Student: The target is a BolA family transcriptional regulator, with this sequence: MTITEELTARLTEAFAPSELRVVNDSHRHAGHSGDDGSGESHFSVRIRAASLAAMGRVDRHRAVQRALGDLNSRIHALALDIG

The starting binder is this nanobody: EVQLVESGGGLVQPGGSLRLSCAASGFTFSLSIMSWVRQAPGKGLEWIGRIGVFGRTEYNPSLKSLVTISRDNSKNTLYLQMNSLRAEDTATYYCATQVLLPDTSLFKDYWGQGTTVTVSS

Tutor: Every structure and effect on binding here is computed, not measured.

Student: The first trial pairs p.Leu106Ser with p.Phe107His. Binder Leu106 touches target Glu19, while binder Phe107 lies against target Thr12, Pro17, Ser18 and Leu20, sharing a backbone hydrogen bond with Ser18. Would the pair be a gain or a loss for binding?

Tutor: A large predicted loss, with no reliable bound pose. Making both hydrophobic side chains polar may be the cause, but their effects can't be separated. The starting design remains the template, the best so far, on which swaps are made.

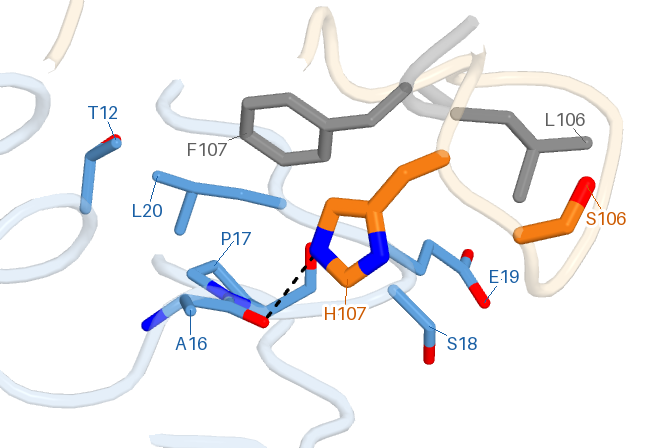
Binder swaps p.Leu106Ser and p.Phe107His appear with old side chains gray, new ones orange, and target residues, including Pro17 to Leu20, blue. In every panel, a dashed line is a polar contact in that particular model; the description keeps to bonds found in a majority of the models.

Student: Do p.Phe29Leu, p.Leu106Gly and p.Asp109Thr together sacrifice binding strength? Of these binder residues, only Leu106 has a steady partner, target Glu19.

Tutor: Yes, predicted strength falls steeply, and the binder can't be placed with confidence. The contacts don't reveal which swap is responsible.

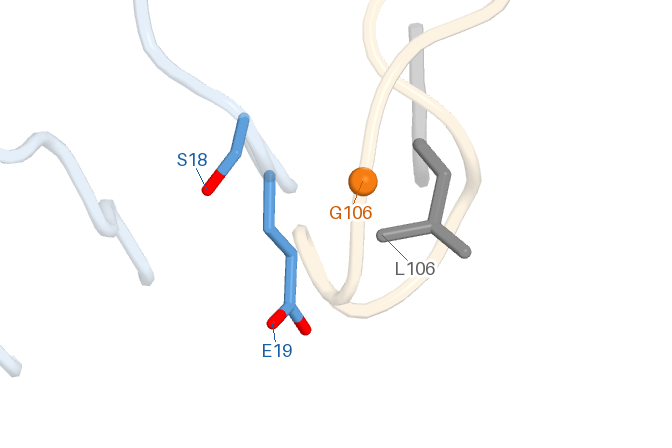
The p.Leu106Gly swap is overlaid on the template's pose beside target Ser18 and Glu19.

Student: Next come p.Gly52Arg, p.Phe54Glu and p.Phe107Tyr. Binder Gly52 grazes target Glu13, binder Phe54 rests on target Ala9 and Arg10, and binder Phe107 covers the patch around target Ser18. Is this variant stronger or weaker than the template?

Tutor: Far weaker in the prediction, with no dependable pose. Crowding at binder position 52 or lost hydrophobic contact at 54 could contribute.

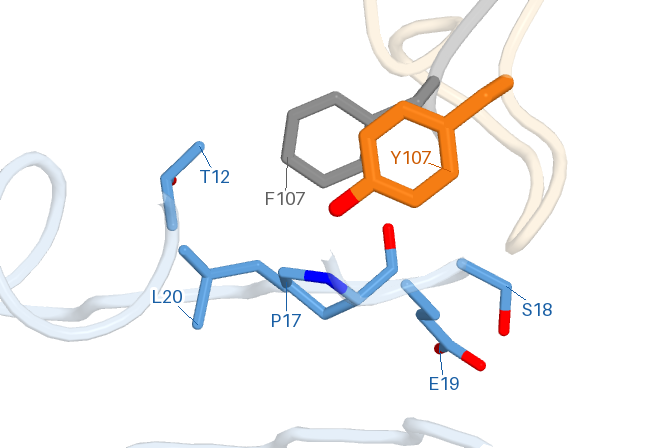
The p.Phe107Tyr swap is overlaid on the template's pose near target Thr12 and Pro17 to Leu20.

Student: Now p.Phe107Tyr comes with p.Val53Pro. Binder Val53, in CDR2, touches target Ala9 and makes a backbone hydrogen bond to target Glu13. True or false: variant and template bind about equally?

Tutor: False; the variant is predicted to bind better and becomes the template. Binder Pro53 sits against target Ala9 and Glu13 without that bond. Binder Tyr107 spans target Pro17 to Leu20, giving up Thr12 and the bond to Ser18. Binder Leu31 also gains target Thr8 and Ala9, and binder Ile33 gains target Ala16. Proline may stiffen its loop helpfully, though neither swap can take sole credit.

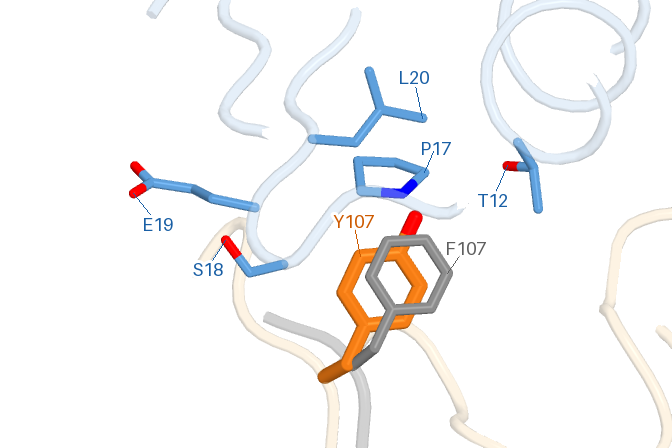
The p.Phe107Tyr swap is shown with target Thr12 and Pro17 to Leu20.

Student: Would p.Pro53Trp, replacing that proline against target Ala9 and Glu13, be a gain or a loss?

Tutor: A heavy computed loss, leaving the pose uncertain. Tryptophan is probably too bulky for a spot on the target helix that accommodates valine or proline.

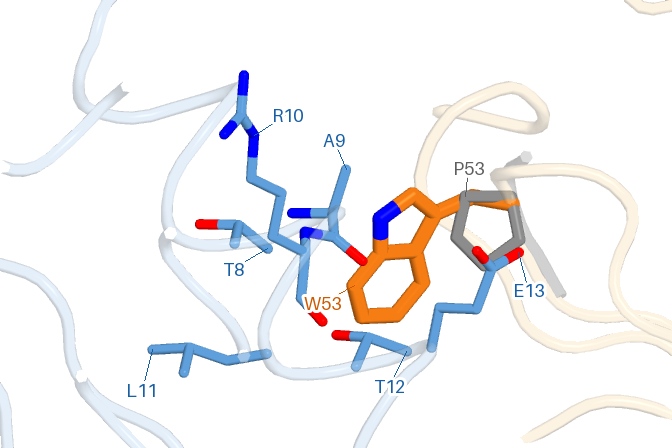
The p.Pro53Trp swap is overlaid on the template's pose along target Thr8 to Glu13.

Student: Binder Leu31, in CDR1, leans on target Glu5, Thr8 and Ala9. Does p.Leu31Ile sacrifice strength?

Tutor: No, modelled strength is preserved, though the template keeps leucine. The similarly sized isoleucine meets the same residues. Elsewhere, a backbone hydrogen bond forms between binder Asp103 and target Arg21, while one between binder Gly55 and target Glu13 disappears.

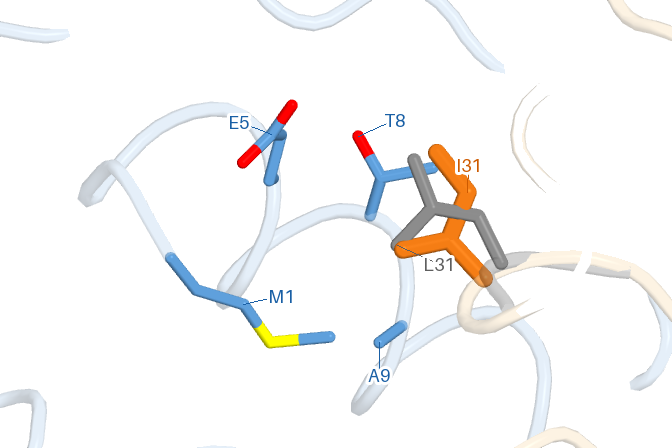
The p.Leu31Ile swap is shown with target Met1, Glu5, Thr8 and Ala9.

Student: Binder Pro53 meets the target helix, and binder Leu100, in CDR3, touches Leu20 on a target strand. Is a variant with p.Pro53Asp and p.Leu100Asp stronger or weaker?

Tutor: It is expected to be much weaker, and no trustworthy pose emerges. Burying a charge at either contact is probably costly, since aspartate prefers water.

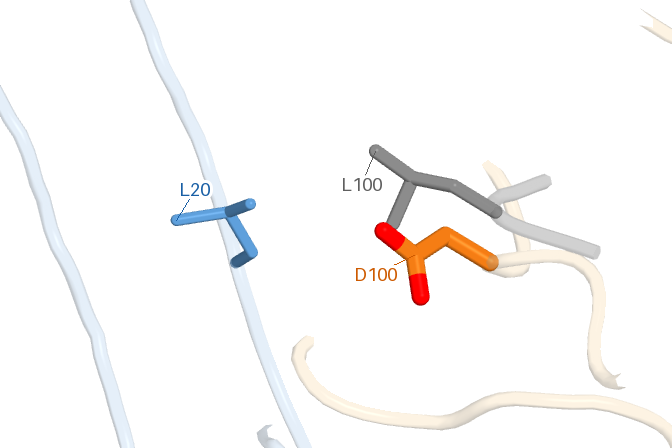
The p.Leu100Asp swap is overlaid on the template's pose beside target Leu20.

Student: Take p.Ile33Val with p.Leu100Ile. Binder Ile33 contacts target Thr12 and Ala16, and binder Leu100 contacts target Leu20. The claim is that binding stays about equal. True or false?

Tutor: False; predicted binding is far worse, with no settled placement. Valine is shorter than isoleucine, and isoleucine branches closer to the backbone than leucine, so exact shape may matter at one or both sites.

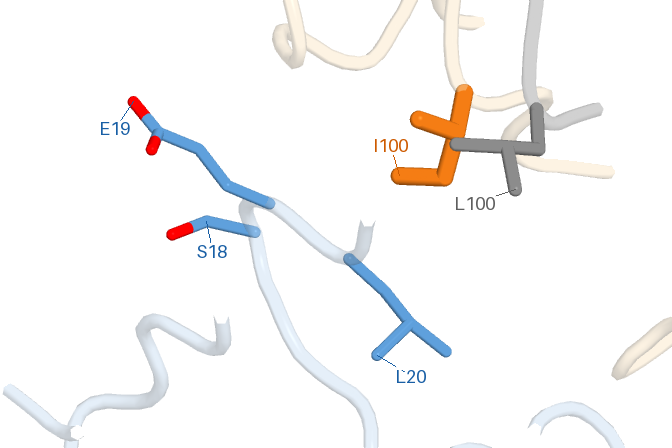
The p.Leu100Ile swap is shown with target Ser18, Glu19 and Leu20.

Student: Binder Ser105 shares a backbone hydrogen bond with target Leu20 and touches target Arg21. Would p.Ser105Lys be a gain or a loss?

Tutor: A predicted loss. The lysine brings its positive charge close to target Arg21, so repulsion is a likely reason.

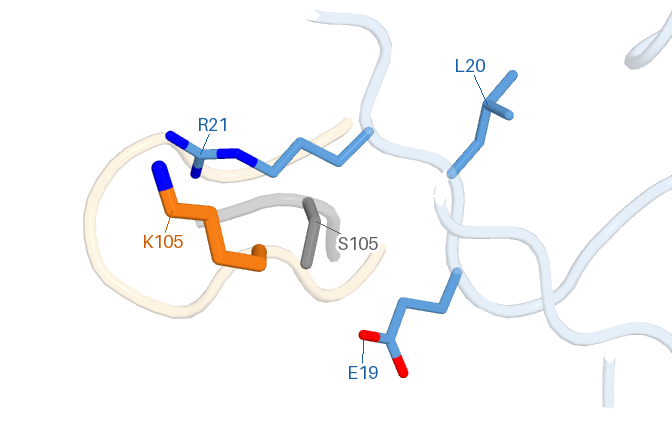
The p.Ser105Lys swap is shown with target Glu19, Leu20 and Arg21.

Student: With binder Leu31 on the target helix and binder Ser105 on the strand, does combining p.Leu31Thr and p.Ser105Val sacrifice strength?

Tutor: Yes, computed strength drops. Binder Thr31 keeps leucine's partners, while binder Val105 touches target Glu19 and Arg21 but lacks the bond to Leu20. Binder Gly55 loses its bond to target Glu13, and binder Tyr107 leaves target Pro17. The missing bonds may matter, though neither swap is isolated.

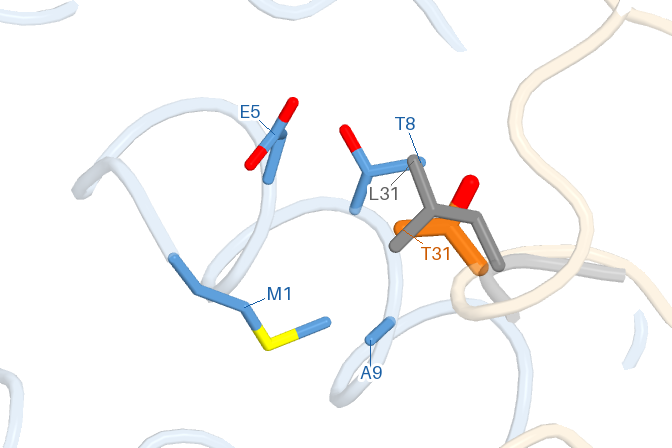
The p.Leu31Thr swap is shown with target Met1, Glu5, Thr8 and Ala9.

Student: Consider p.Phe54Thr, p.Arg56Tyr and p.Tyr107His. Binder Phe54 and Arg56 both touch target Glu13 and make backbone hydrogen bonds to it. The phenylalanine also covers target Ala9 and Arg10, and binder Tyr107 covers target Pro17 to Leu20. Stronger or weaker?

Tutor: Much weaker, by prediction, and without a credible pose. Smaller side chains at binder positions 54 and 107 could thin two contact patches at once.

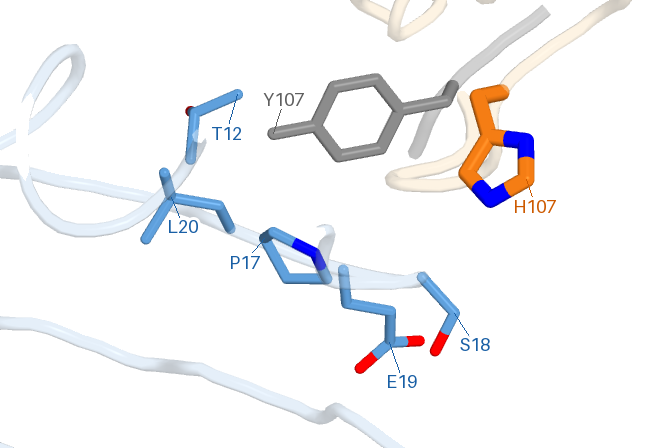
The p.Tyr107His swap is shown with target Thr12 and Pro17 to Leu20.

Student: Binder Ser30 has no lasting contact with the target. True or false: the p.Ser30Lys variant and the template bind about equally?

Tutor: False; modelled binding improves, and this becomes the template. Binder Lys30 forms a salt bridge with target Glu5, and that added attraction probably explains the gain.

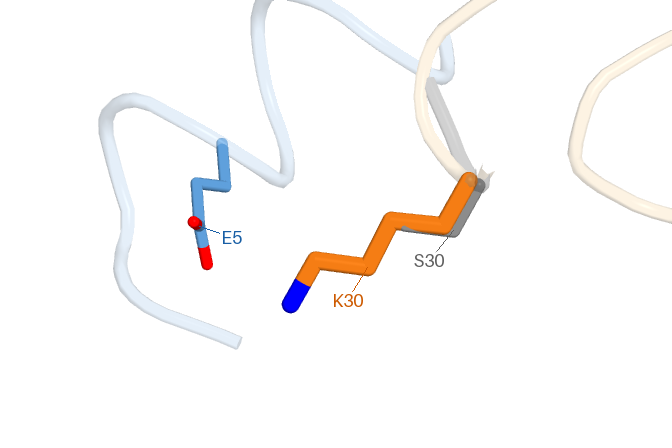
The p.Ser30Lys swap is shown with target Glu5.

Student: Would p.Phe54Leu, p.Ser105Gly and p.Leu106Gly together be a gain or a loss? Binder Phe54 lies on the target helix, binder Ser105 on target Leu20 and Arg21, and binder Leu106 on target Glu19.

Tutor: A predicted gain, so all three enter the template. Binder Leu54 keeps phenylalanine's contacts, binder Gly105 keeps the backbone bond to target Leu20, and binder Gly106 has no steady partner. Binder Asp103 gains a backbone bond to target Arg21, while binder Tyr107 loses target Leu20. The glycines may let CDR3 settle along the strand, but the credit can't be divided.

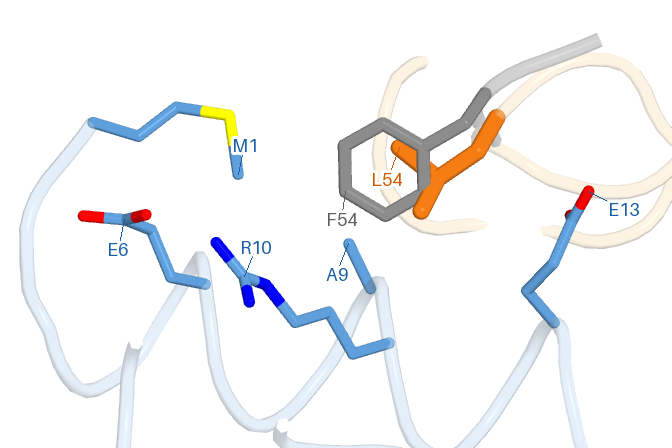
The p.Phe54Leu swap is shown with target residues including Ala9, Arg10 and Glu13.

Student: Binder Arg50 only brushes target Ala16, while binder Leu100 and Gly105 both engage target Leu20. Do p.Arg50Leu, p.Leu100Lys and p.Gly105Glu together sacrifice strength?

Tutor: Yes, a great deal of predicted strength. None of the new residues holds a steady target contact. Binder Asp103 loses its bond to target Arg21, and binder Tyr107 loses target Pro17. Charged side chains seem poorly suited to the area around hydrophobic target Leu20.

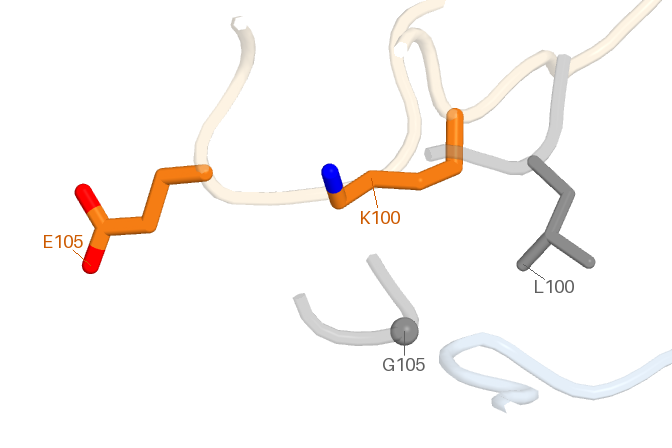
The p.Leu100Lys and p.Gly105Glu swaps appear with the template overlaid on the new pose and no target residue near enough to draw.

Student: On this template, binder Leu31 still touches target Glu5, Thr8 and Ala9. Is the p.Leu31Ile variant stronger or weaker here?

Tutor: Neither; it is computed to be about on par, and the template stands. Binder Ile31 loses target Ala9 and binder Tyr107 loses target Pro17, while binder Lys30 picks up target Met1, perhaps compensating.

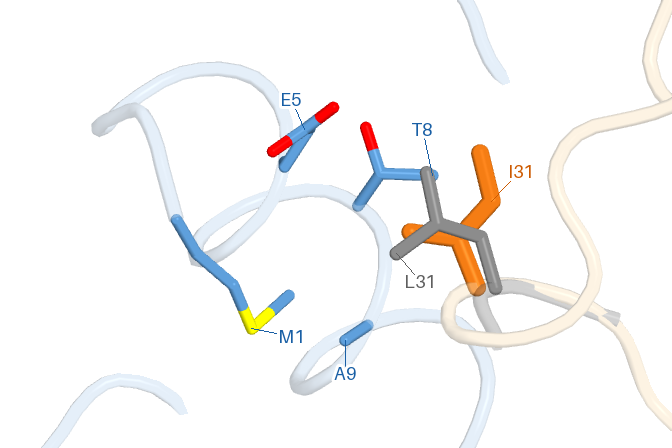
The p.Leu31Ile swap is shown beside target Met1, Glu5, Thr8 and Ala9.

Student: Binder Leu54 rests on target Ala9, Arg10 and Glu13, with a backbone bond to that glutamate. True or false: p.Leu54Gly leaves binding about equal?

Tutor: False; expected binding is far worse. Glycine keeps the hydrogen bond but none of the packing, which suggests that the hydrophobic side chain matters in its own right.

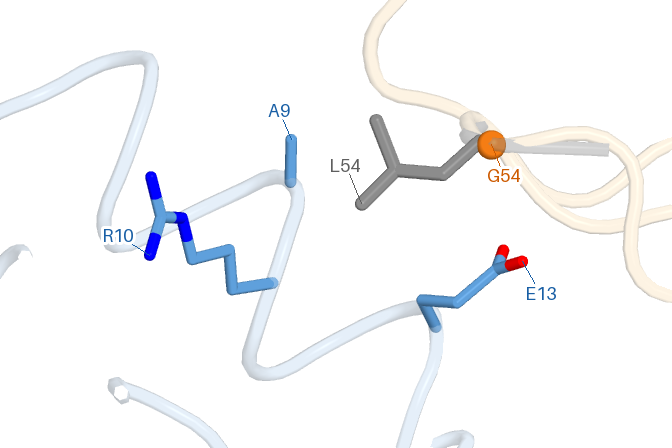
The p.Leu54Gly swap is shown with target Ala9, Arg10 and Glu13.

Student: Binder Tyr107 lies across target Pro17, Ser18 and Glu19. Would p.Tyr107Leu be a gain or a loss?

Tutor: A modelled loss. Leucine reaches only target Ser18, so the broad ring probably covers this surface better.

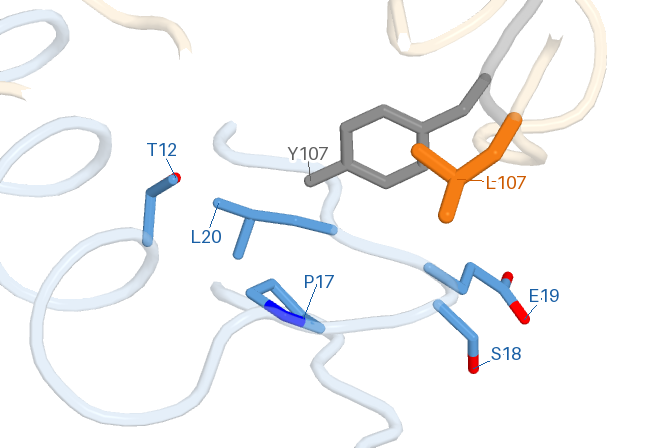
The p.Tyr107Leu swap is shown with target Thr12 and Pro17 to Leu20.

Student: Which design is best overall?

Tutor: The one carrying p.Ser30Lys, p.Val53Pro, p.Phe54Leu, p.Ser105Gly, p.Leu106Gly and p.Phe107Tyr. It is predicted to bind far better than the start, with a confidently modelled interface. Its sequence is: EVQLVESGGGLVQPGGSLRLSCAASGFTFKLSIMSWVRQAPGKGLEWIGRIGPLGRTEYNPSLKSLVTISRDNSKNTLYLQMNSLRAEDTATYYCATQVLLPDTGGYKDYWGQGTTVTVSS

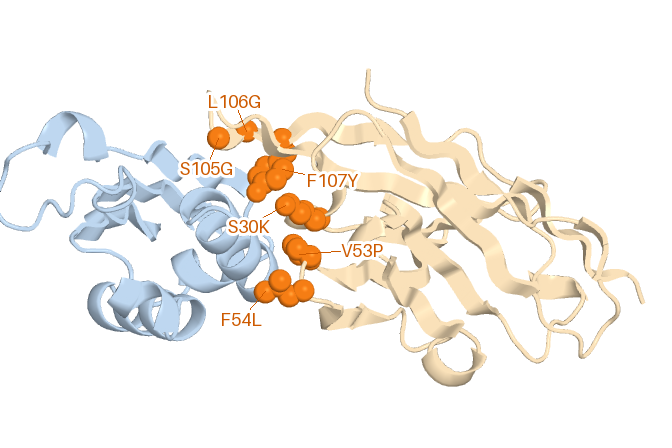
The whole complex shows the target in pale blue and the binder in pale orange, with side chains that differ from the start as orange spheres.

Student: What does this target want from a binder?

Tutor: Along the target helix, the predictions favor a lysine at binder position 30, facing target Glu5, and close hydrophobic packing from the binder: leucine or isoleucine at 31, isoleucine at 33, compact proline at 53, and leucine or phenylalanine at 54. Binder residues 54 to 56 hold target Glu13 through backbone hydrogen bonds.

Along the strand, they favor binder Leu100 against target Leu20, backbone bonds from binder Asp103 to target Arg21 and from a small residue at binder position 105 to target Leu20, and tyrosine or phenylalanine at binder position 107.

They argue against giving the binder great bulk at 53, glycine at 54, leucine at 107 or a positive charge beside target Arg21. Replacing binder Ile33 or Leu100 also looks risky, though that evidence comes only from combined swaps.